The target is mycothiol acetyltransferase from Bacteroidales.

Target sequence: MINQLSIRELLPQEFPLMEEFMYESIHQPDPQNPYPKEVIYYPQVKIYWDNWGQERDDYCLVALVENRVAGAVWIRTFKGELRGFGYVDEQTPEVAIGLHEAYRNQGIGTQMMHQIINHMKEKGFRQVSLSITKGNPAIRLYERLGFKTIEENSEDFIMLMQLL

Starting minibinder: MTIREARKRAFFILLEILRIVRAGDGPGYEEVLRDAEKMQEYIDGSSSKKVSLKDLEEALEAMRELLERAKKKFEEKKEEQ

In silico complex, binder last:
Amino acid sequence: MINQLSIRELLPQEFPLMEEFMYESIHQPDPQNPYPKEVIYYPQVKIYWDNWGQERDDYCLVALVENRVAGAVWIRTFKGELRGFGYVDEQTPEVAIGLHEAYRNQGIGTQMMHQIINHMKEKGFRQVSLSITKGNPAIRLYERLGFKTIEENSEDFIMLMQLL
Amino acid sequence: MTIREARKRAFFILLEILRIVRAGDGPGYEEVLRDAEKMQEYIDGSSSKKVSLKDLEEALEAMRELLERAKKKFEEKKEEQ
Repeated sequence: MINQLSIRELLPQEFPLMEEFMYESIHQPDPQNPYPKEVIYYPQVKIYWDNWGQERDDYCLVALVENRVAGAVWIRTFKGELRGFGYVDEQTPEVAIGLHEAYRNQGIGTQMMHQIINHMKEKGFRQVSLSITKGNPAIRLYERLGFKTIEENSEDFIMLMQLL
Repeated sequence: MTIREARKRAFFILLEILRIVRAGDGPGYEEVLRDAEKMQEYIDGSSSKKVSLKDLEEALEAMRELLERAKKKFEEKKEEQ
């Protein structure tokens, strides 16, 4: 039950929470044998949250339920040699979303996605991409929002949504 | 197979090795993880280097072999309990 949901931009003093959000965004294929938290420090994952606020397009919305942080949705646009798993090009941000388990499947993720999509439309982004691990049920949410699969790999799909 | 696909496949293997290593104990686990991390660095550095697709495929096979070694050690530990 969602009694008081608010969604707002992440505050600078809250930037350290990006580590927690990143970990919560990682799909756990076996919840009883989770990936250890240190996975977020491998370069392939760290690029999604490291030095938050210093990339041009960095934008993060946090969801609060009764003043408790429930999760976040964020975008980053990658340049250079190390790129996200859902990378398309330097003009296309990737979006990531993480929710604490207690707040999942209550419509919060959908509301966060709507708001960050609206932000990207207002900023004039043409499209947004993401990588989703096969078996992750969130794929149905992304399809309903308008994301389409543009690439299938052995372990994941890359999905893309047109914004213009 | 592309360099990008090779990087993704290697990283998923590394994550599985990491889960096993952190769940287990005993000698040899740290070596398997260290070797897997070095192979991942090799694969990650190949995008701007003259690394052939054949070299990437060989590196991926080495990663798979490391995963099987970790799994075997883990299964041996469970049977001793």

All structures and effects described here are a model's predictions, and none was verified by experiment.

The first mutant had lysine in place of Glu58, and predicted binding stayed put. Neither side chain made lasting contact with the target from this spot on the binder's third helix, which probably explains why reversing the charge mattered so little. The starting design remained the template, the best design so far and the basis for the next edit.

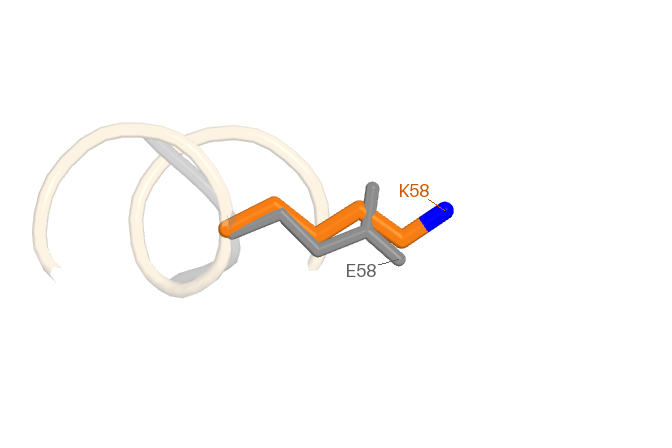
Lysine (orange) in place of Glu58 (gray), with no target residue (blue in other close-ups) near enough to be drawn. Dashes in these pictures mark polar contacts in a single prediction; the text counts only contacts that most of the models share.

Tyrosine in place of Arg4, on the first helix, was evaluated next, and the result was modelled to bind about as tightly as the template. Arginine had formed a salt bridge with the target's Glu151 and a hydrogen bond to its Tyr87 backbone. Tyrosine instead lay against and hydrogen-bonded to target Arg83, while binder Arg7 reached the target's Glu81 backbone. The trade was apparently even, and the edit was not kept.

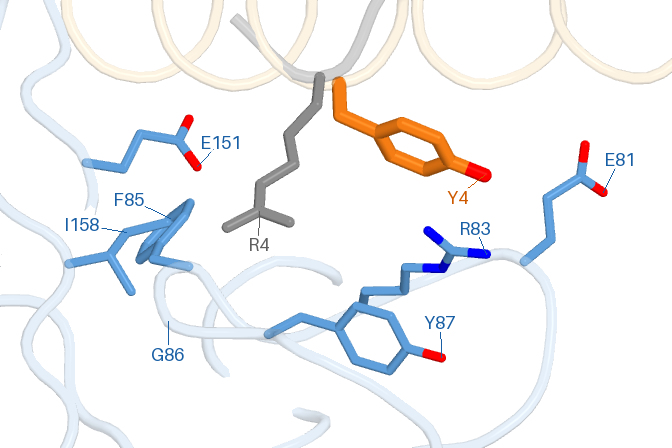
Tyrosine in place of Arg4, with target residues including Glu81, Arg83, Tyr87 and Glu151.

One would expect the mutant with histidine in place of Leu18 to bind more weakly than the template. This first-helix leucine had rested on the target's Pro36, Glu38 and Tyr42. Histidine exchanged Glu38 for Val39 and hydrogen-bonded to Tyr42, and binder Arg19 gained a salt bridge to target Asp30. These gains perhaps failed to repay the cost of placing a polar ring on a largely nonpolar patch.

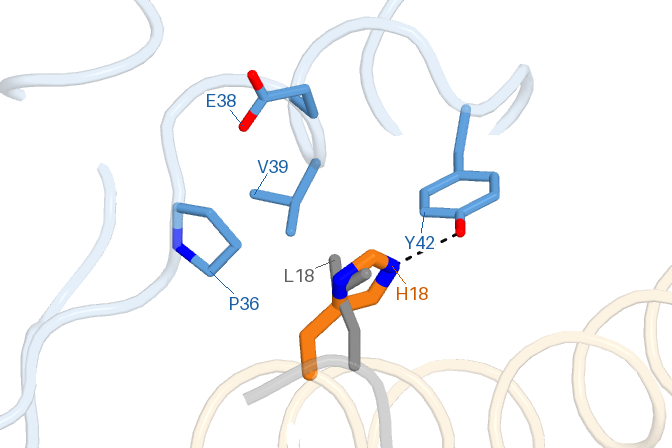
Histidine in place of Leu18, beside target Pro36, Glu38, Val39 and Tyr42.

Once phenylalanine was introduced in place of Leu14, the binder was predicted to be neither tighter nor weaker. Both side chains leaned on target Tyr42 from the first helix. However, binder Glu37 lost its hydrogen bond and packing with that tyrosine, and binder Lys8 no longer pressed against target Asp156, possibly offsetting any benefit of the larger ring.

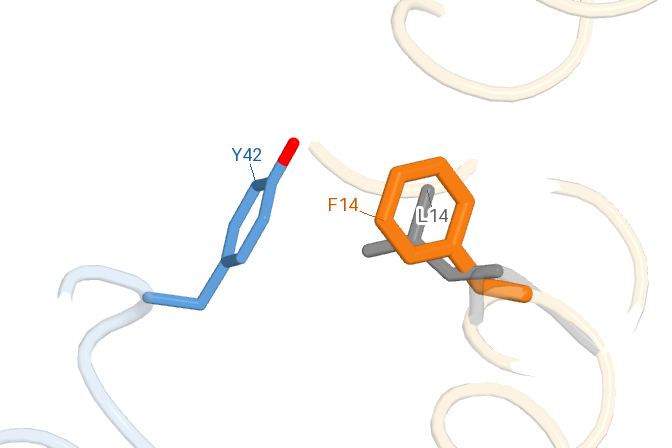
Phenylalanine in place of Leu14, next to target Tyr42.

As for tryptophan in place of Phe11, it left computed affinity as it was. From the middle of the first helix, phenylalanine had nestled among the target's Tyr42, Gln44, Val45 and Phe85. Tryptophan kept those neighbours and also reached Val39, suggesting that this mostly hydrophobic site had room for a bigger ring but no need of one.

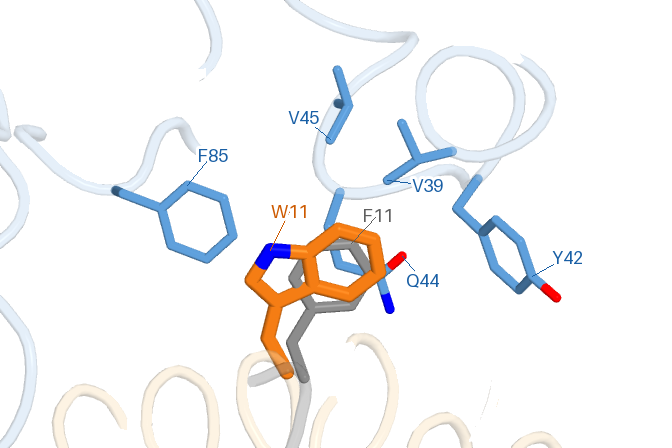
Tryptophan in place of Phe11, among target Val39, Tyr42, Gln44, Val45 and Phe85.

With lysine in the sequence in place of Phe11, predicted affinity was far lower. The binder could no longer be placed reliably on the target, so the lysine's contacts were unknown. Removing the aromatic ring and offering a charge to the same greasy surface probably cost the interface an anchor.

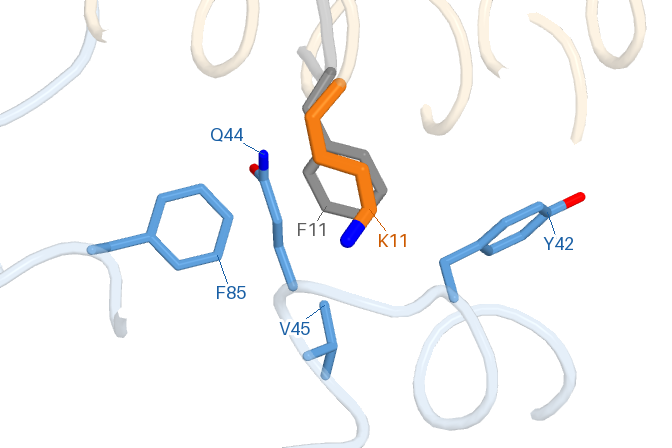
Lysine in place of Phe11, with target Tyr42, Gln44, Val45 and Phe85.

For glutamate in place of Lys54, modelled binding held level. This third-helix position had no persistent target contact before or after the edit, so its charge seemed to matter little.

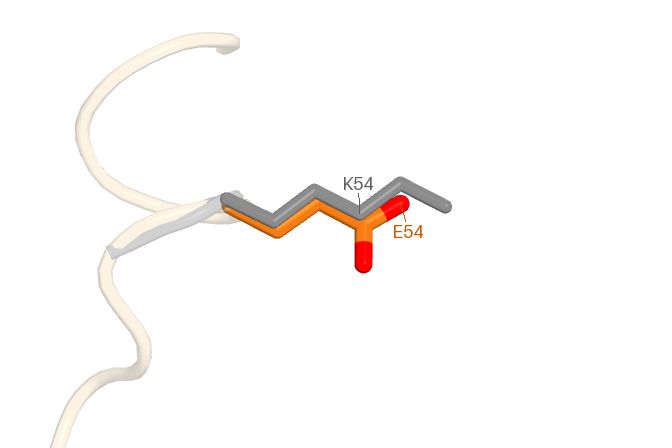
Glutamate in place of Lys54, with no target residue close enough to show.

It was methionine in place of Leu18 that came next, giving a looser predicted binder than the template. Methionine kept the target's Pro36 and Tyr42 but, like histidine, traded Glu38 for Val39. Binder Arg22 also gave up its packing on target Pro36 and its salt bridge to Glu38, bonding to the target's Pro34 backbone instead. Since a nonpolar replacement also fell short, leucine's branched shape probably mattered.

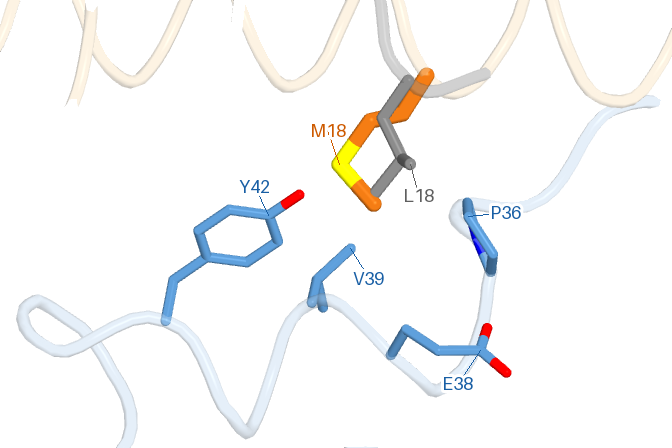
Methionine in place of Leu18, beside target Pro36, Glu38, Val39 and Tyr42.

The mutant with methionine in place of Leu14 was expected to bind more weakly than the template. Methionine met target Tyr42 just as leucine had, so the contacts did not explain the loss.

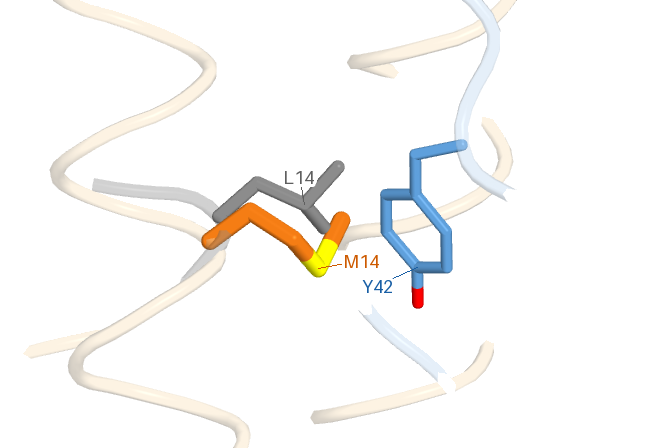
Methionine in place of Leu14, next to target Tyr42.

Once alanine was put in place of Leu33, on the second helix, the design became a weaker binder in the model. Leucine had only grazed target Tyr42, and alanine made no lasting contact. Binder Leu18 stopped packing against target Glu38, as did binder Glu37 against target Tyr42, although binder Arg19 gained a salt bridge to target Asp30. The leucine may have been bracing the side chains that met the target.

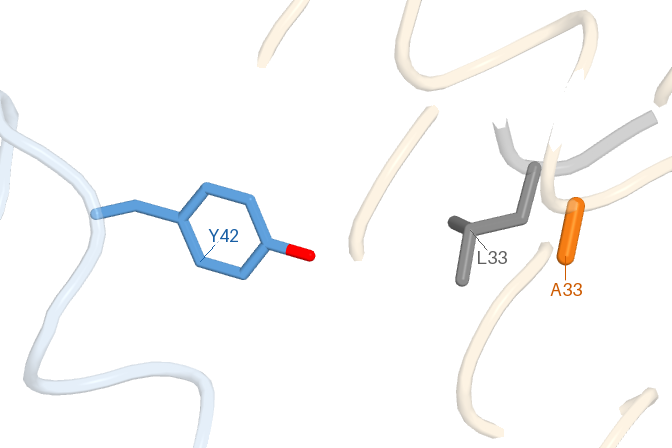
Alanine in place of Leu33, with target Tyr42.

Histidine in place of Arg4 left predicted affinity about where it was. The arginine's links to target Tyr87 and Glu151 gave way to packing on target Arg83 and a hydrogen bond to the neighbouring Gly84 backbone. Binder Glu5 came near the like-charged target Glu151, and binder Lys8 lost its packing on target Asp156. As with tyrosine, the new contacts seemed to cover the losses.

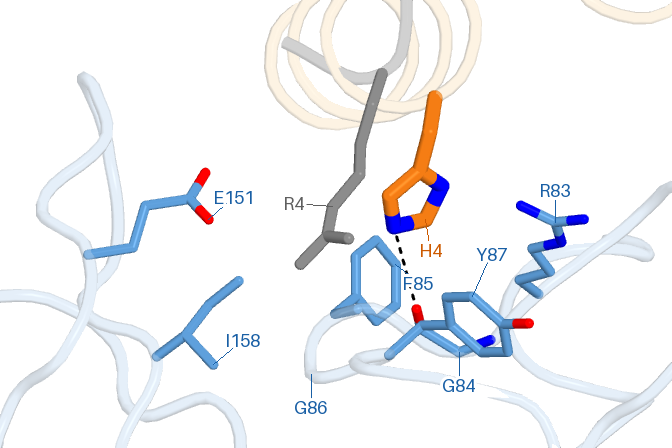
Histidine in place of Arg4, with target residues including Arg83, Gly84, Tyr87 and Glu151.

Once glycine stood in place of Leu15, computed affinity was essentially unchanged. This first-helix leucine had lain against the target's Tyr35 and Val39, whereas glycine merely brushed Tyr35. Losing a whole side chain without penalty suggested that its packing had contributed little. The starting design was still the template.

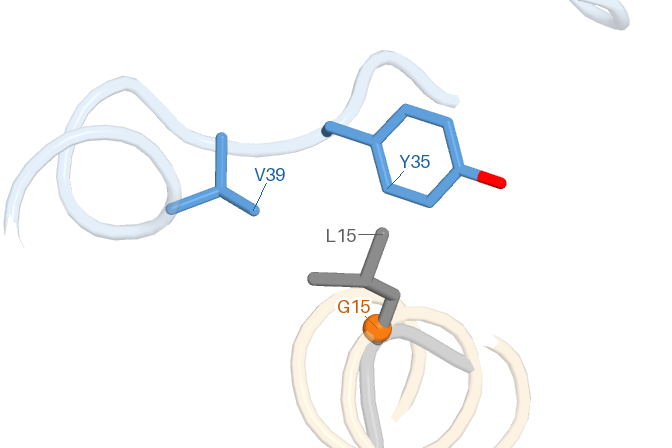
Glycine in place of Leu15, near target Tyr35 and Val39.

With lysine in place of Leu15, predicted binding went up. Lysine kept the contacts with target Tyr35 and Val39, and binder Glu16 now settled against Tyr35 too. Lysine's hydrocarbon stem can lie along a ring while its charged tip stays in water. Given the neutral result with glycine, the gain may have come from the charge or from recruiting Glu16, more than from nonpolar bulk. This mutant became the template.

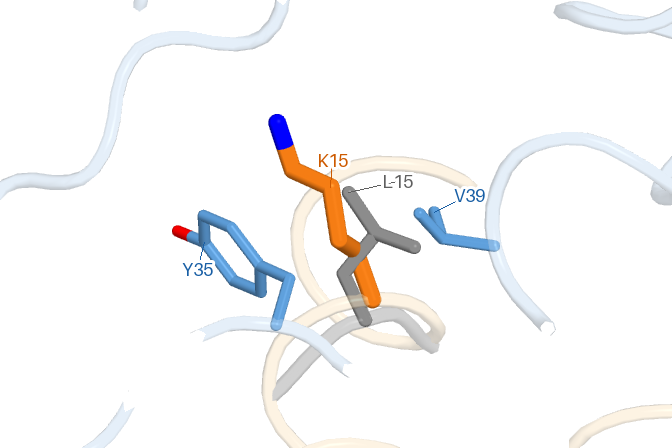
Lysine in place of Leu15, near target Tyr35 and Val39.

The next edit evaluated was histidine in place of Lys8, and the mutant was computed to be as tight a binder as the new template. From the first helix, lysine had packed against target Phe85 and Asp156, hydrogen-bonding to the former's backbone and forming a salt bridge with the latter. Histidine rested on Phe85 and hydrogen-bonded to Asp156, and keeping the same partners apparently sufficed. Lys8 stayed.

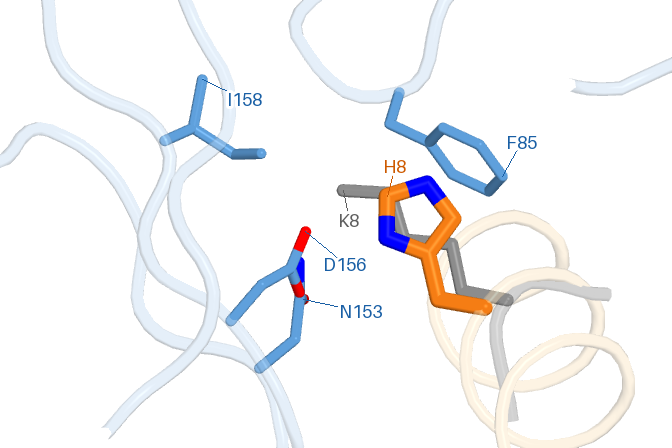
Histidine in place of Lys8, with target Phe85, Asn153, Asp156 and Ile158.

One would expect the mutant with asparagine in place of Gln40 to bind more tightly than the template. On the second helix, glutamine had scarcely reached target Gln44, but the shorter amide hydrogen-bonded to it, while the binder's Asp44 lost its own bond there. Binder Arg7 now lay against Gln44, bonded to it through the binder's backbone, and also bonded to the target's Arg83 backbone. This rearrangement presumably outweighed binder Lys15 slipping off target Val39. The edit joined Lys15 in the template.

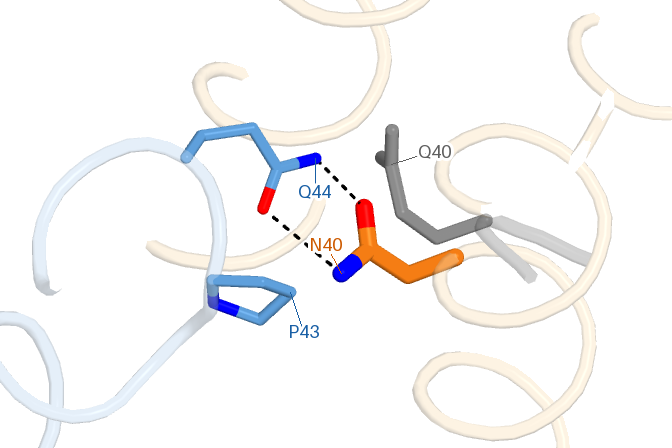
Asparagine in place of Gln40, beside target Pro43 and Gln44.

Once serine was introduced in place of Asp44, modelled binding became neither tighter nor weaker. Both residues sat against target Pro43 from the second helix, so the charge seemed dispensable. Binder Arg7 traded its packing on target Gln44 and its bond to target Arg83 for a bond to the target's Glu81 backbone, while binder Ser47 lost its hydrogen bond to that glutamate. The edit was not kept.

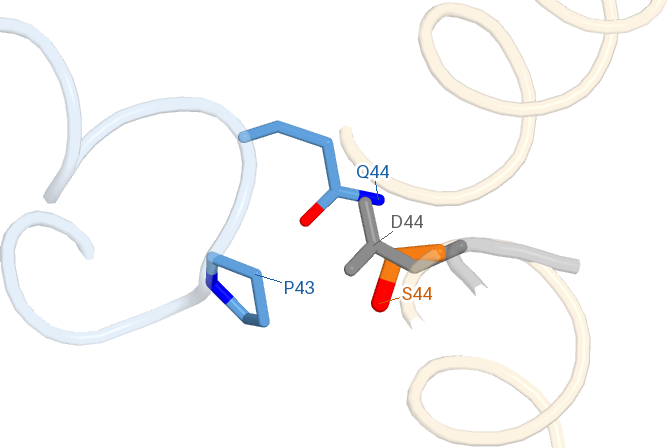
Serine in place of Asp44, beside target Pro43 and Gln44.

As for methionine in place of Glu5, it left expected affinity much the same. This first-helix glutamate had no regular partner on the target, and methionine only skimmed the target's Asn153, probably too lightly to help. Binder Arg4 lost its hydrogen bond to the target's Tyr87 backbone, and the template stood.

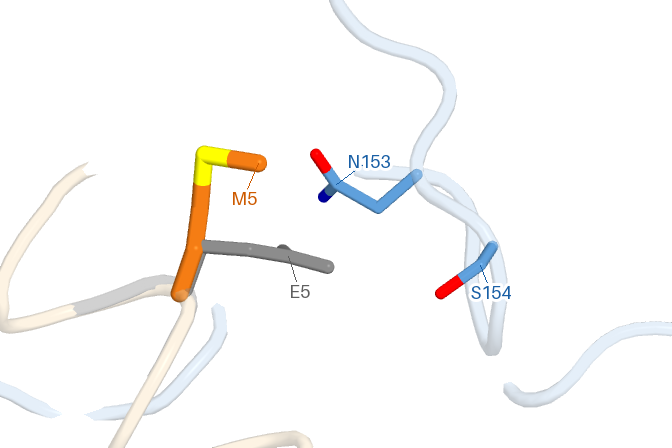
Methionine in place of Glu5, near target Asn153 and Ser154.

The best design overall carried lysine in place of Leu15 and asparagine in place of Gln40. It was predicted to bind better than the starting design, with a confidently modelled interface.

Final sequence: MTIREARKRAFFILKEILRIVRAGDGPGYEEVLRDAEKMNEYIDGSSSKKVSLKDLEEALEAMRELLERAKKKFEEKKEEQ

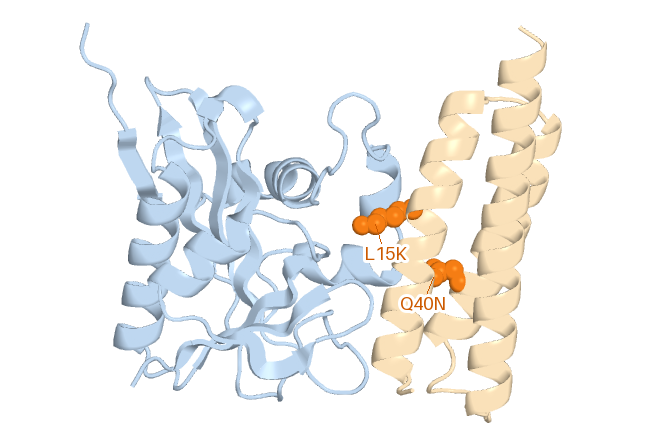
The final complex, with the target pale blue, the binder pale orange, and the binder's Lys15 and Asn40 side chains as orange spheres.

Against this target, the predictions favored an interface carried by the binder's first helix. They called for an aromatic ring at binder position 11, among target Tyr42, Gln44, Val45 and Phe85; leucine or phenylalanine at 14, against target Tyr42; and leucine at 18, over target Pro36, Glu38 and Tyr42. They also preferred lysine at 15, along target Tyr35, and, on the second helix, asparagine at 40 to hydrogen-bond with target Gln44 and leucine at 33 as a likely support.

Binder positions 4 and 8 accepted the other hydrogen-bonding side chains tried, and edits at 5, 44, 54 and 58 made little difference. Binder Arg7, Arg19, Arg22 and Glu37 made polar contacts but were never edited, so their importance was untested. The changes the predictions disfavored were methionine at 14 or 18, histidine at 18, alanine at 33 and, above all, lysine in place of Phe11.